Substitutions in a minibinder against a Flavobacterium lipocalin

The target is a lipocalin family protein from Flavobacterium.

Target sequence: MKKLLFLFASITLLSCSKNDDDNSTSTTGNIVAKWHLTSILENGKPITGYTCNTNFDITEFTSSGQSITKYSDKNSSNVCTQYTDNGTYTLSDNILTDVQKNGTIKIYEAKYKIKELTATSLKLETISVFEANSNGSNPYTSNYTDGEEVKVYTKTN

Starting binder sequence: MKFVLKDKDGNPVPIEYRPRGGGPFVHYDPATKELNVASKSPRAAKRWKKLLQAFYPDLTVEQV

Structure prediction before any mutation:
């Protein structure tokens, strides 16, 4: 039996085995959608963004495993500009892992616990964030405690 | 909270830091050379300070 079969079985087992072992997790929806970031909860309380337009990032997770985030921030001339971050995501054991690379070099990796996934709502609790420079130098992983940061999204049409 | 990166002489230096993975809650102001983070948590302040120190090992990270 080849390792590829285990990967498919793992995906199947995740959808079957994780539905009822964590009451704080709701997985009745489909992650493949466009999601509008509506809030970030810091220790359960919403925090206010203060960059450009407040209505915020749209993150798309595609059926092919792409993660595409569009957001606004000020450029070097202090002008609000839209940016696009492209990555790949995976799901395993209710953990969403989002990776960005420069060529073959991993420069970003975020791990989230899915706290809620319904037809209209997505909540991602941040576990860790890895970052490095574009050449892979100065790698650093930021670790979060439970409930410290929860990103709250609404499905967008 | 706000952070400034300084050289060995205590002068603020410009940086190019753009958070990946989205989020309007981190913003660098090139006019003031301040990195603005929306969090109010002391734990987050320590985390951000360590991240910035790792990215800019030859600079001093100050919360202002």
């Amino acid at each position: 039996m080849k390792k590829l079969l285990f990967l498919f079985a793992s995906i199947t087992l995740l959808s079957c085995s994780k539905n009822d072992d964590d009451n704080s997790t709701s997985t009745t929806g489909n992650i493949v959608a466009k999601w509008h970031l509506t809030s970030i909860l810091e220790n359960g309380k919403p925090i206010t963004g203060y960059t450009c337009n407040t209505n915020f990032d749209i993150t798309e997770f595609t059926s092919s495993g792409q993660s595409i985030t569009k957001y606004s921030d000020k450029n070097s001339s202090n002008v609000c500009t839209q940016y696009t971050d492209n990555g790949t995501y995976t799901l395993s054991d209710n953990i969403l892992t989002d990776v960005q690379k420069n060529g073959t070099i991993k420069i970003y990796e975020a791990k989230y616990k899915i706290k809620e996934l319904t037809a209209t709502s997505l909540k991602l609790e941040t576990i860790s964030v890895f970052e490095a420079n574009s050449n892979g130098s100065n790698p650093y992983t930021s670790n979060y405690t439970d409930g410290e940061e929860v990103k709250v999204y609404t499905k967008t049409n | 909270m706000k952070f400034v990166l300084k050289d060995k002489d205590g002068n603020p230096v410009p940086i190019e830091y753009r958070p990946r993975g989205g989020g309007p809650f981190v913003h660098y102001d090139p006019a003031t050379k301040e990195l603005n983070v929306a969090s109010k948590s002391p734990r987050a302040a320590k985390r951000w300070k360590k991240l910035l120190q790792a990215f800019y090992p030859d600079l001093t990270v100050e919360q202002v």

All structures and binding effects described here come from computation, not measurement.

1. Problem: In the starting binder, loop residue R18 hydrogen-bonds to target Y71 and forms a salt bridge with target D85, while the backbone of V37, in strand 3, bonds to target Y50. What follows from R18E and V37N? Solution: Predicted binding is far weaker, so the starting design stays. The candidate cannot be placed reliably on the target. Glutamate probably repels target D85, though V37N may contribute.

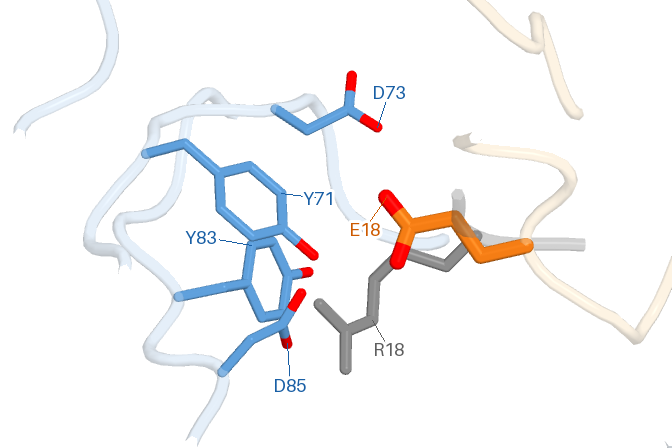
R18E overlaid on the earlier pose near target Y71 and D85, with the old side chain gray, the new one orange and target residues blue. These views use one predicted model apiece and draw its polar contacts as dashes; the discussion ignores those that don't recur across predictions.

2. Problem: Binder loop residues Y17 and A38 contact target E131 and Y50, respectively. R47, in helix 1, lies against target S142 and Y144 and pairs with E148. How do Y17R, A38Q and R47K fare? Solution: The candidate is inferior by the score and is dropped. R17 bonds to target A132 and N133 instead, and Q38 loses the packing on target Y50. K47 keeps the salt bridge but leaves target Y144, while binder R18 trades its partners for target D73. Any of these shifts could be responsible.

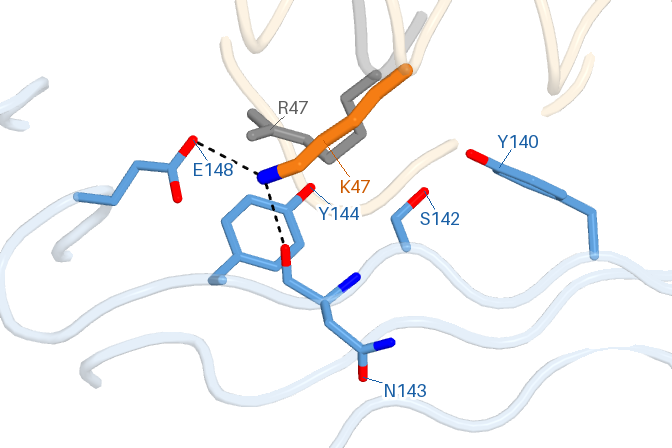
R47K beside target S142, N143, Y144 and E148.

3. Problem: Binder R18 holds target Y71 and D85, while V37 and A38, where strand 3 runs into a loop, meet target Y50. What do R18F, V37A and A38D do? Solution: They make predicted binding much weaker and are discarded. No dependable model of the complex emerges. Phenylalanine can form neither of arginine's polar bonds, a plausible cause that cannot be separated from the other substitutions.

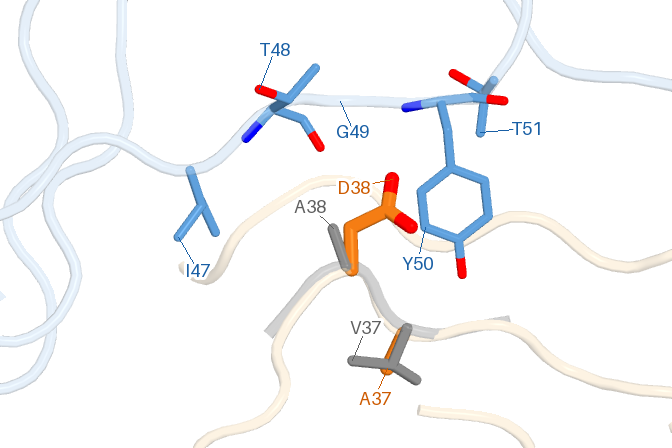
A38D and V37A overlaid on the earlier pose near target G49, Y50 and T51.

4. Problem: Binder V26, in strand 2, grazes target D73, and A54, in the helix, rests on target Y140. What is the effect of V26L and A54Q? Solution: Predicted binding is weaker, leaving the start as the best design so far. L26 makes only marginal contact, while Q54 adds packing on target N138 and a bond to the P139 backbone. Elsewhere, binder R20 loses target Q100 and I107, and binder G21 loses its bond to target D85. These losses may outweigh the gains.

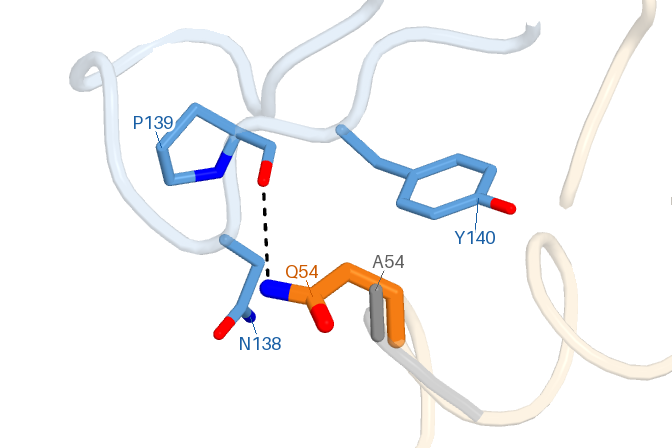
A54Q with target N138, P139 and Y140.

5. Problem: Binder loop residue P24 sits against target F56, and helix residue F55 covers target E131, A132 and N133. How does a candidate with P24K and F55M compare? Solution: It is superior by the score, and both substitutions carry forward. K24 lies against target L37, T51 and D57 and bonds to the backbones of L37 and Y50. M55 touches target A132, and its backbone bonds to N133 and N138. Flexible methionine may let the helix end settle against these polar groups, but either substitution could supply the gain.

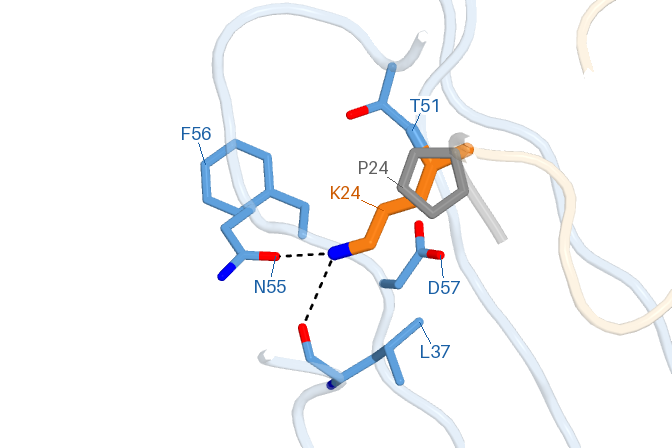
P24K among target L37, T51, F56 and D57.

6. Problem: Binder loop residue F25 now nestles against target L37, I40, I47, T48 and G49, and helical A54 meets target Y140. What happens with F25W and A54Y? Solution: Weaker binding is predicted, so neither is kept. W25 retains most of the patch but loses target T48, and Y54 gains no new partner. Binder K24 loses its bond to target L37 and its contact with D57, suggesting that the bulky tryptophan displaces its neighbour.

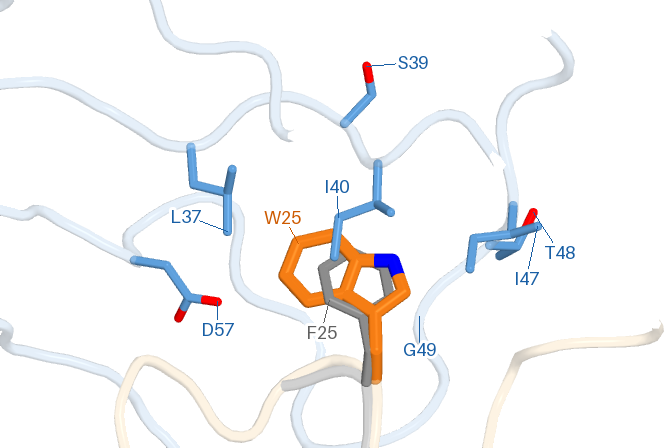
F25W with target L37, I40, I47 and G49.

7. Problem: Binder A38 touches target Y50 from a loop, while helical R43 contacts target T145 and forms a salt bridge with E148. What comes of A38I and R43E? Solution: By the score the pair is inferior, and it is set aside. I38 adds contact with target I47 and G49, but E43 loses the salt bridge and binder K24 loses its bonds to the target backbone. Repulsion from target E148, or crowding by branched isoleucine, could explain this.

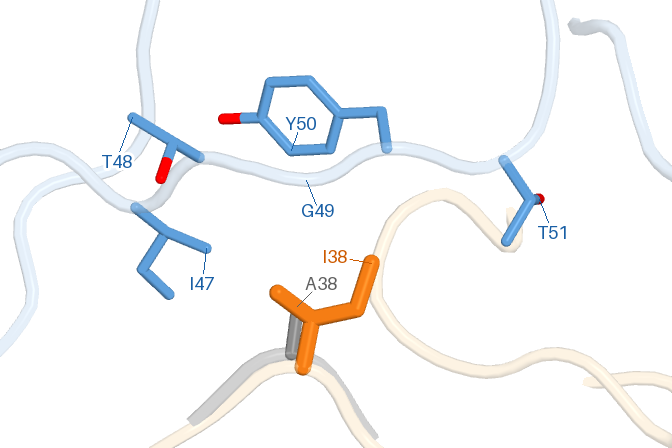
A38I beside target I47, G49 and Y50.

8. Problem: In the binder's loop, P19 skims target Y71 and D85, while R20 pairs with target D85, bonds to Q100 and leans on Y108. Strand residue V37 bonds to target Y50. What do P19L, R20H and V37I change? Solution: Predicted binding is about the same, and the best design so far stands. L19 gains a backbone bond to target Y71 as binder R18 loses its own bond there. H20 keeps target Q100 and Y108 without the salt bridge, and I37 preserves the backbone bond. Gains and losses seem to cancel.

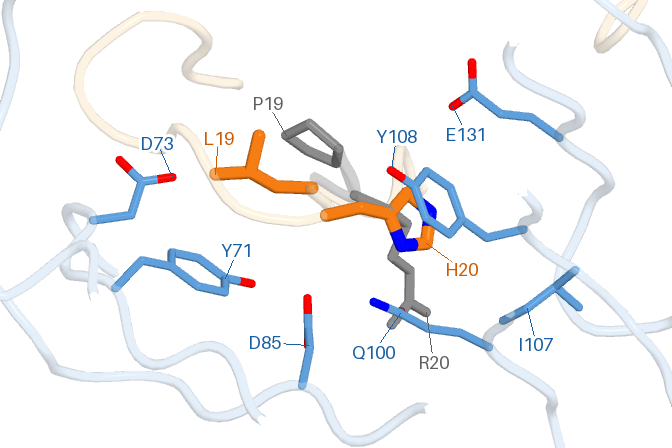
R20H and P19L near target Y71, D73, Q100 and Y108.

9. Problem: Binder R20 engages target D85, Q100 and Y108, and S39, in another loop, hydrogen-bonds to target E42. How do R20F and S39T perform? Solution: Predicted binding weakens, and both are dropped. F20 spreads over target Q100, I107, Y108 and E131, and T39 keeps serine's bond. However, arginine's polar bonds disappear, as do those from binder R18 to target Y71 and binder K24 to target L37. The added packing apparently fails to cover the combined loss.

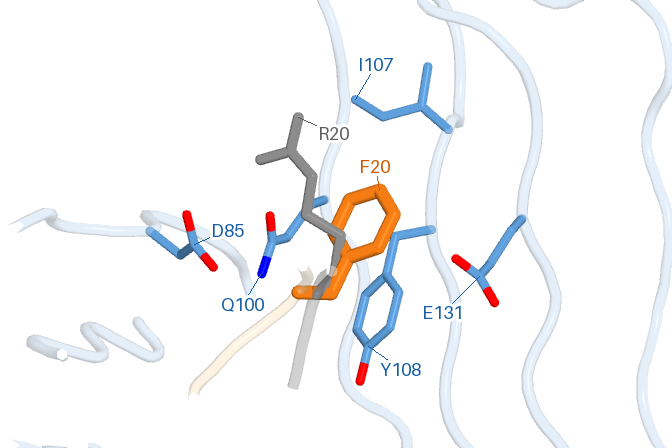
R20F among target Q100, I107, Y108 and E131.

10. Problem: Binder P19 lightly touches target Y71 and D85, K24 bonds to the backbones of target L37 and Y50, and F25 covers the patch around target I40. What results from the loop substitutions P19F, K24P and F25H? Solution: Predicted binding is stronger, and this becomes the best design so far. F19 only brushes the target. The restored P24 rests on target L37, I40 and Y50 and makes a backbone bond with T51. H25 contacts target I40 and Y50, and the backbone of binder G23 bonds to target D57. Rigid proline beside a smaller ring may seat the loop better, although no substitution is tested alone.

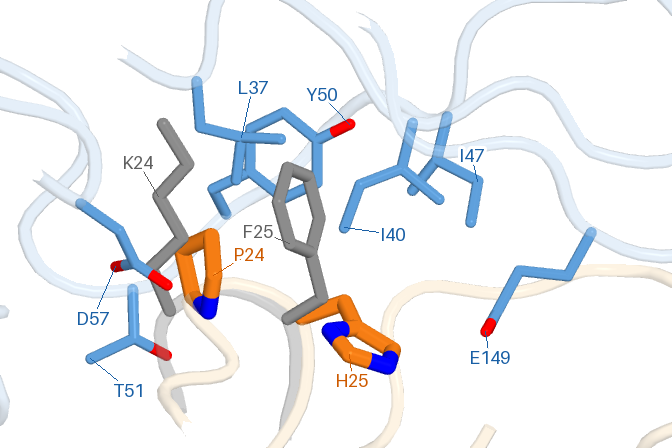
K24P and F25H with target L37, I40, Y50, T51 and D57.

11. Problem: Binder R20 now lies against target Q100 and Y108, A31 has no stable partner, and Y56 grazes target N133. All sit in loops. What do R20K, A31K and Y56F bring? Solution: The candidate is far inferior by the score and is rejected. K20 keeps arginine's partners, K31 just reaches target N78, and F56 makes no lasting contact. Binder M55 loses packing on target A132 and a bond to N133, so removing the neighbouring tyrosine's hydroxyl may unsettle the helix end. The contacts do not fully explain so large a drop.

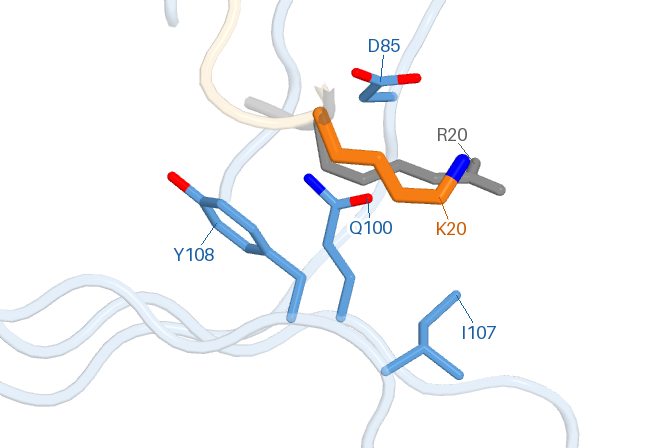
R20K near target D85, Q100, I107 and Y108.

12. Problem: Binder R20 contacts target Q100 and Y108, and the backbone of G23, in the same loop, bonds to target D57. What if R20K comes with G23R? Solution: Predicted binding hardly changes, and neither is adopted. K20 preserves the packing, while R23 exchanges the backbone bond for a salt bridge with target E131. Lysine thus looks tolerable here, which points to A31K or Y56F as the likelier problem in the previous candidate.

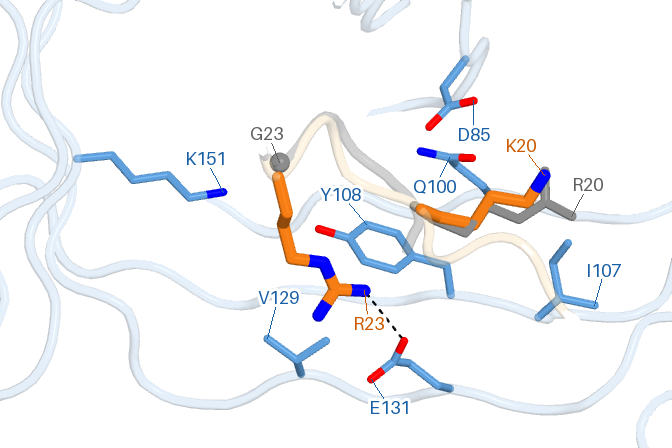
R20K and G23R with target Q100, Y108 and E131.

13. Problem: On the binder's helix, R43 bonds to target T145 and pairs with E148, while L51 lies against target E131 and Y140. How do R43T and L51K compare? Solution: The candidate is roughly level by the score, so the best design so far remains. Short T43 scarcely reaches target E148, but K51 keeps leucine's packing and adds a salt bridge to target E131. The new charge pair may compensate for the lost one.

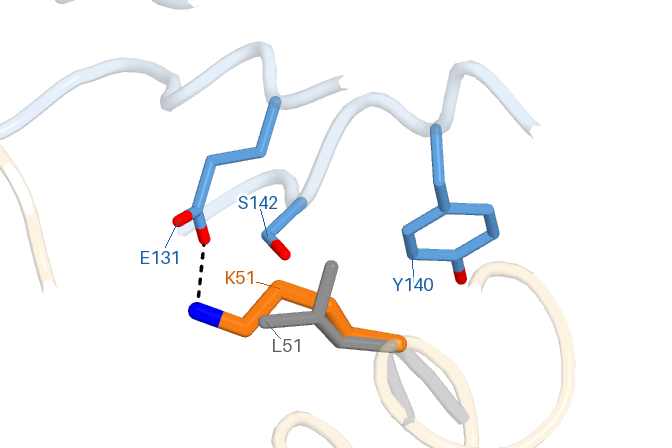
L51K beside target E131, Y140 and S142.

14. Problem: Binder loop residue R18 still bonds to target Y71 and D85, strand residue V26 skims target D73, and helical A54 meets target Y140. Where do R18E, V26L and A54F lead? Solution: Much weaker binding is predicted, and none is retained. The placement is too uncertain to assign contacts. Every candidate replacing R18 has behaved this way despite differing companions, which suggests that its pairing with target D85 is an anchor.

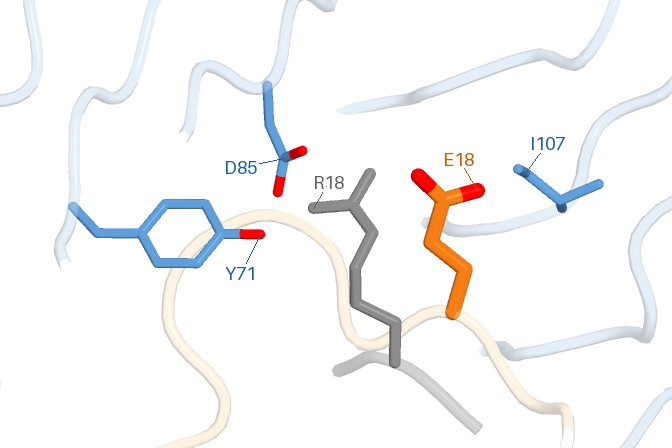
R18E overlaid on the earlier pose near target Y71, D85 and I107.

15. Problem: Binder loop residue G23 bonds to target D57, and helical A44 sits at the fringe of target E42 and E148. What is the effect of G23R with A44V? Solution: Predicted binding is essentially unchanged, and the pair is not carried forward. R23 again swaps the backbone bond for a salt bridge with target E131, apparently an even trade. V44 stays as peripheral as alanine.

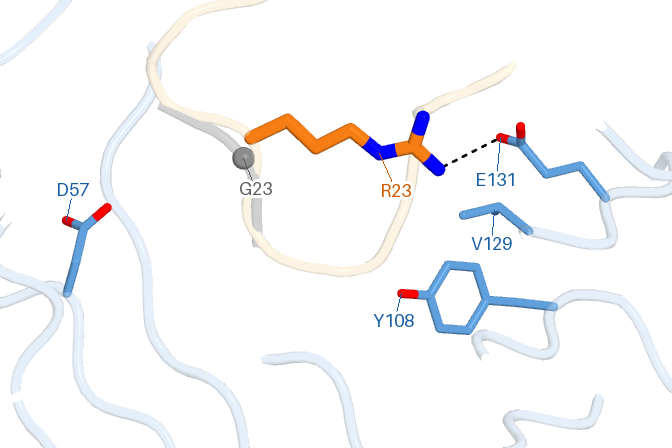
G23R with target D57, Y108, V129 and E131.

16. Problem: In the binder's loops, H25 rests on target I40 and Y50, and A38 now only brushes target I47 through Y50. How do H25Y and A38R fare? Solution: They are inferior by the score and are left out. Y25 adds packing on target I47 and a bond to E149, while R38 bonds to the backbone of target G49. These added contacts do not explain the decline, though the larger side chains may fit less comfortably.

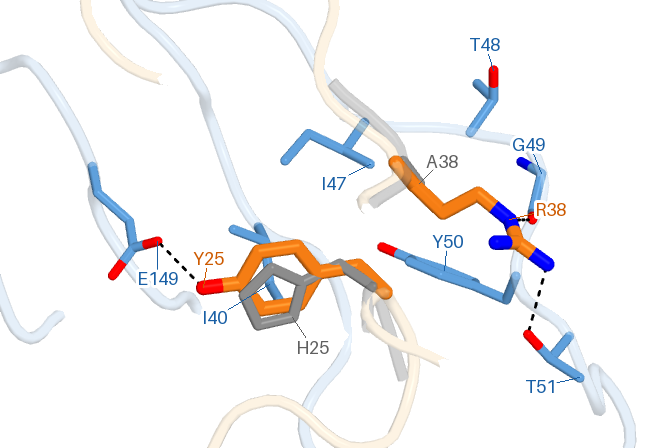
H25Y and A38R near target I40, I47, G49, Y50 and E149.

17. Problem: Binder loop residues P24 and H25 share target I40 and Y50, with P24 also meeting target L37 and T51. Helical L51 contacts target E131 and Y140. What follows from P24Q, H25N and L51R? Solution: Predicted binding is far weaker, so the best design so far is retained. Q24 makes only glancing contacts, N25 touches target I40 and I47 but leaves Y50, and binder H27 loses target D73. R51 does form a salt bridge with target E131. Losing both rings probably loosens the loop more than that bridge can offset.

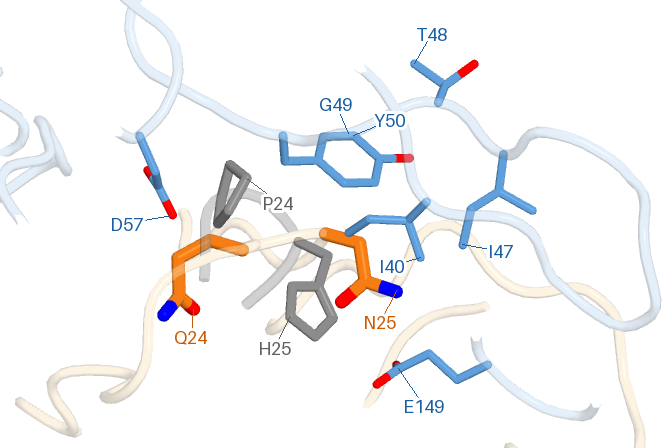
P24Q and H25N among target I40, I47, Y50 and D57.

The best design overall is candidate 10, whose predicted binding is far stronger than the start's and whose interface is modelled with confidence. It carries P19F, F25H and F55M, with position 24 back at proline.

Final binder sequence: MKFVLKDKDGNPVPIEYRFRGGGPHVHYDPATKELNVASKSPRAAKRWKKLLQAMYPDLTVEQV

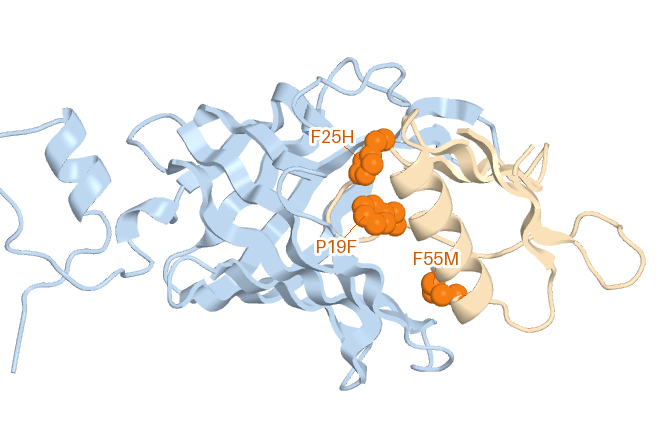
The final complex, with the target pale blue, the binder pale orange and side chains that differ from the start as orange spheres.

What does this target want from a binder? Because the substitutions come in groups, preferences at single positions are inferences. The predictions favor arginine at binder position 18, facing target Y71 and D85. They also favor a compact loop, with binder P24 and H25 against target I40 and Y50, next to binder H27 bonding to target D73. Along the helix, they favor a positive R47 near target E148, a small A54 against target Y140, and a flexible M55 beside target A132 and N133. Hydrogen bonds from binder Y17 and S39 to target E131 and E42, respectively, complete the main contacts.

In the combinations tried, the binder tolerates lysine or histidine at 20, arginine at 23, and threonine at 43 together with lysine at 51. The predictions disfavor candidates with acidic residues facing target D85 or E148, larger side chains at binder positions 38 or 54, tryptophan or tyrosine at 25, or flexible polar residues replacing both P24 and H25. Binder Y56 may also be worth preserving, despite its faint contact with the target.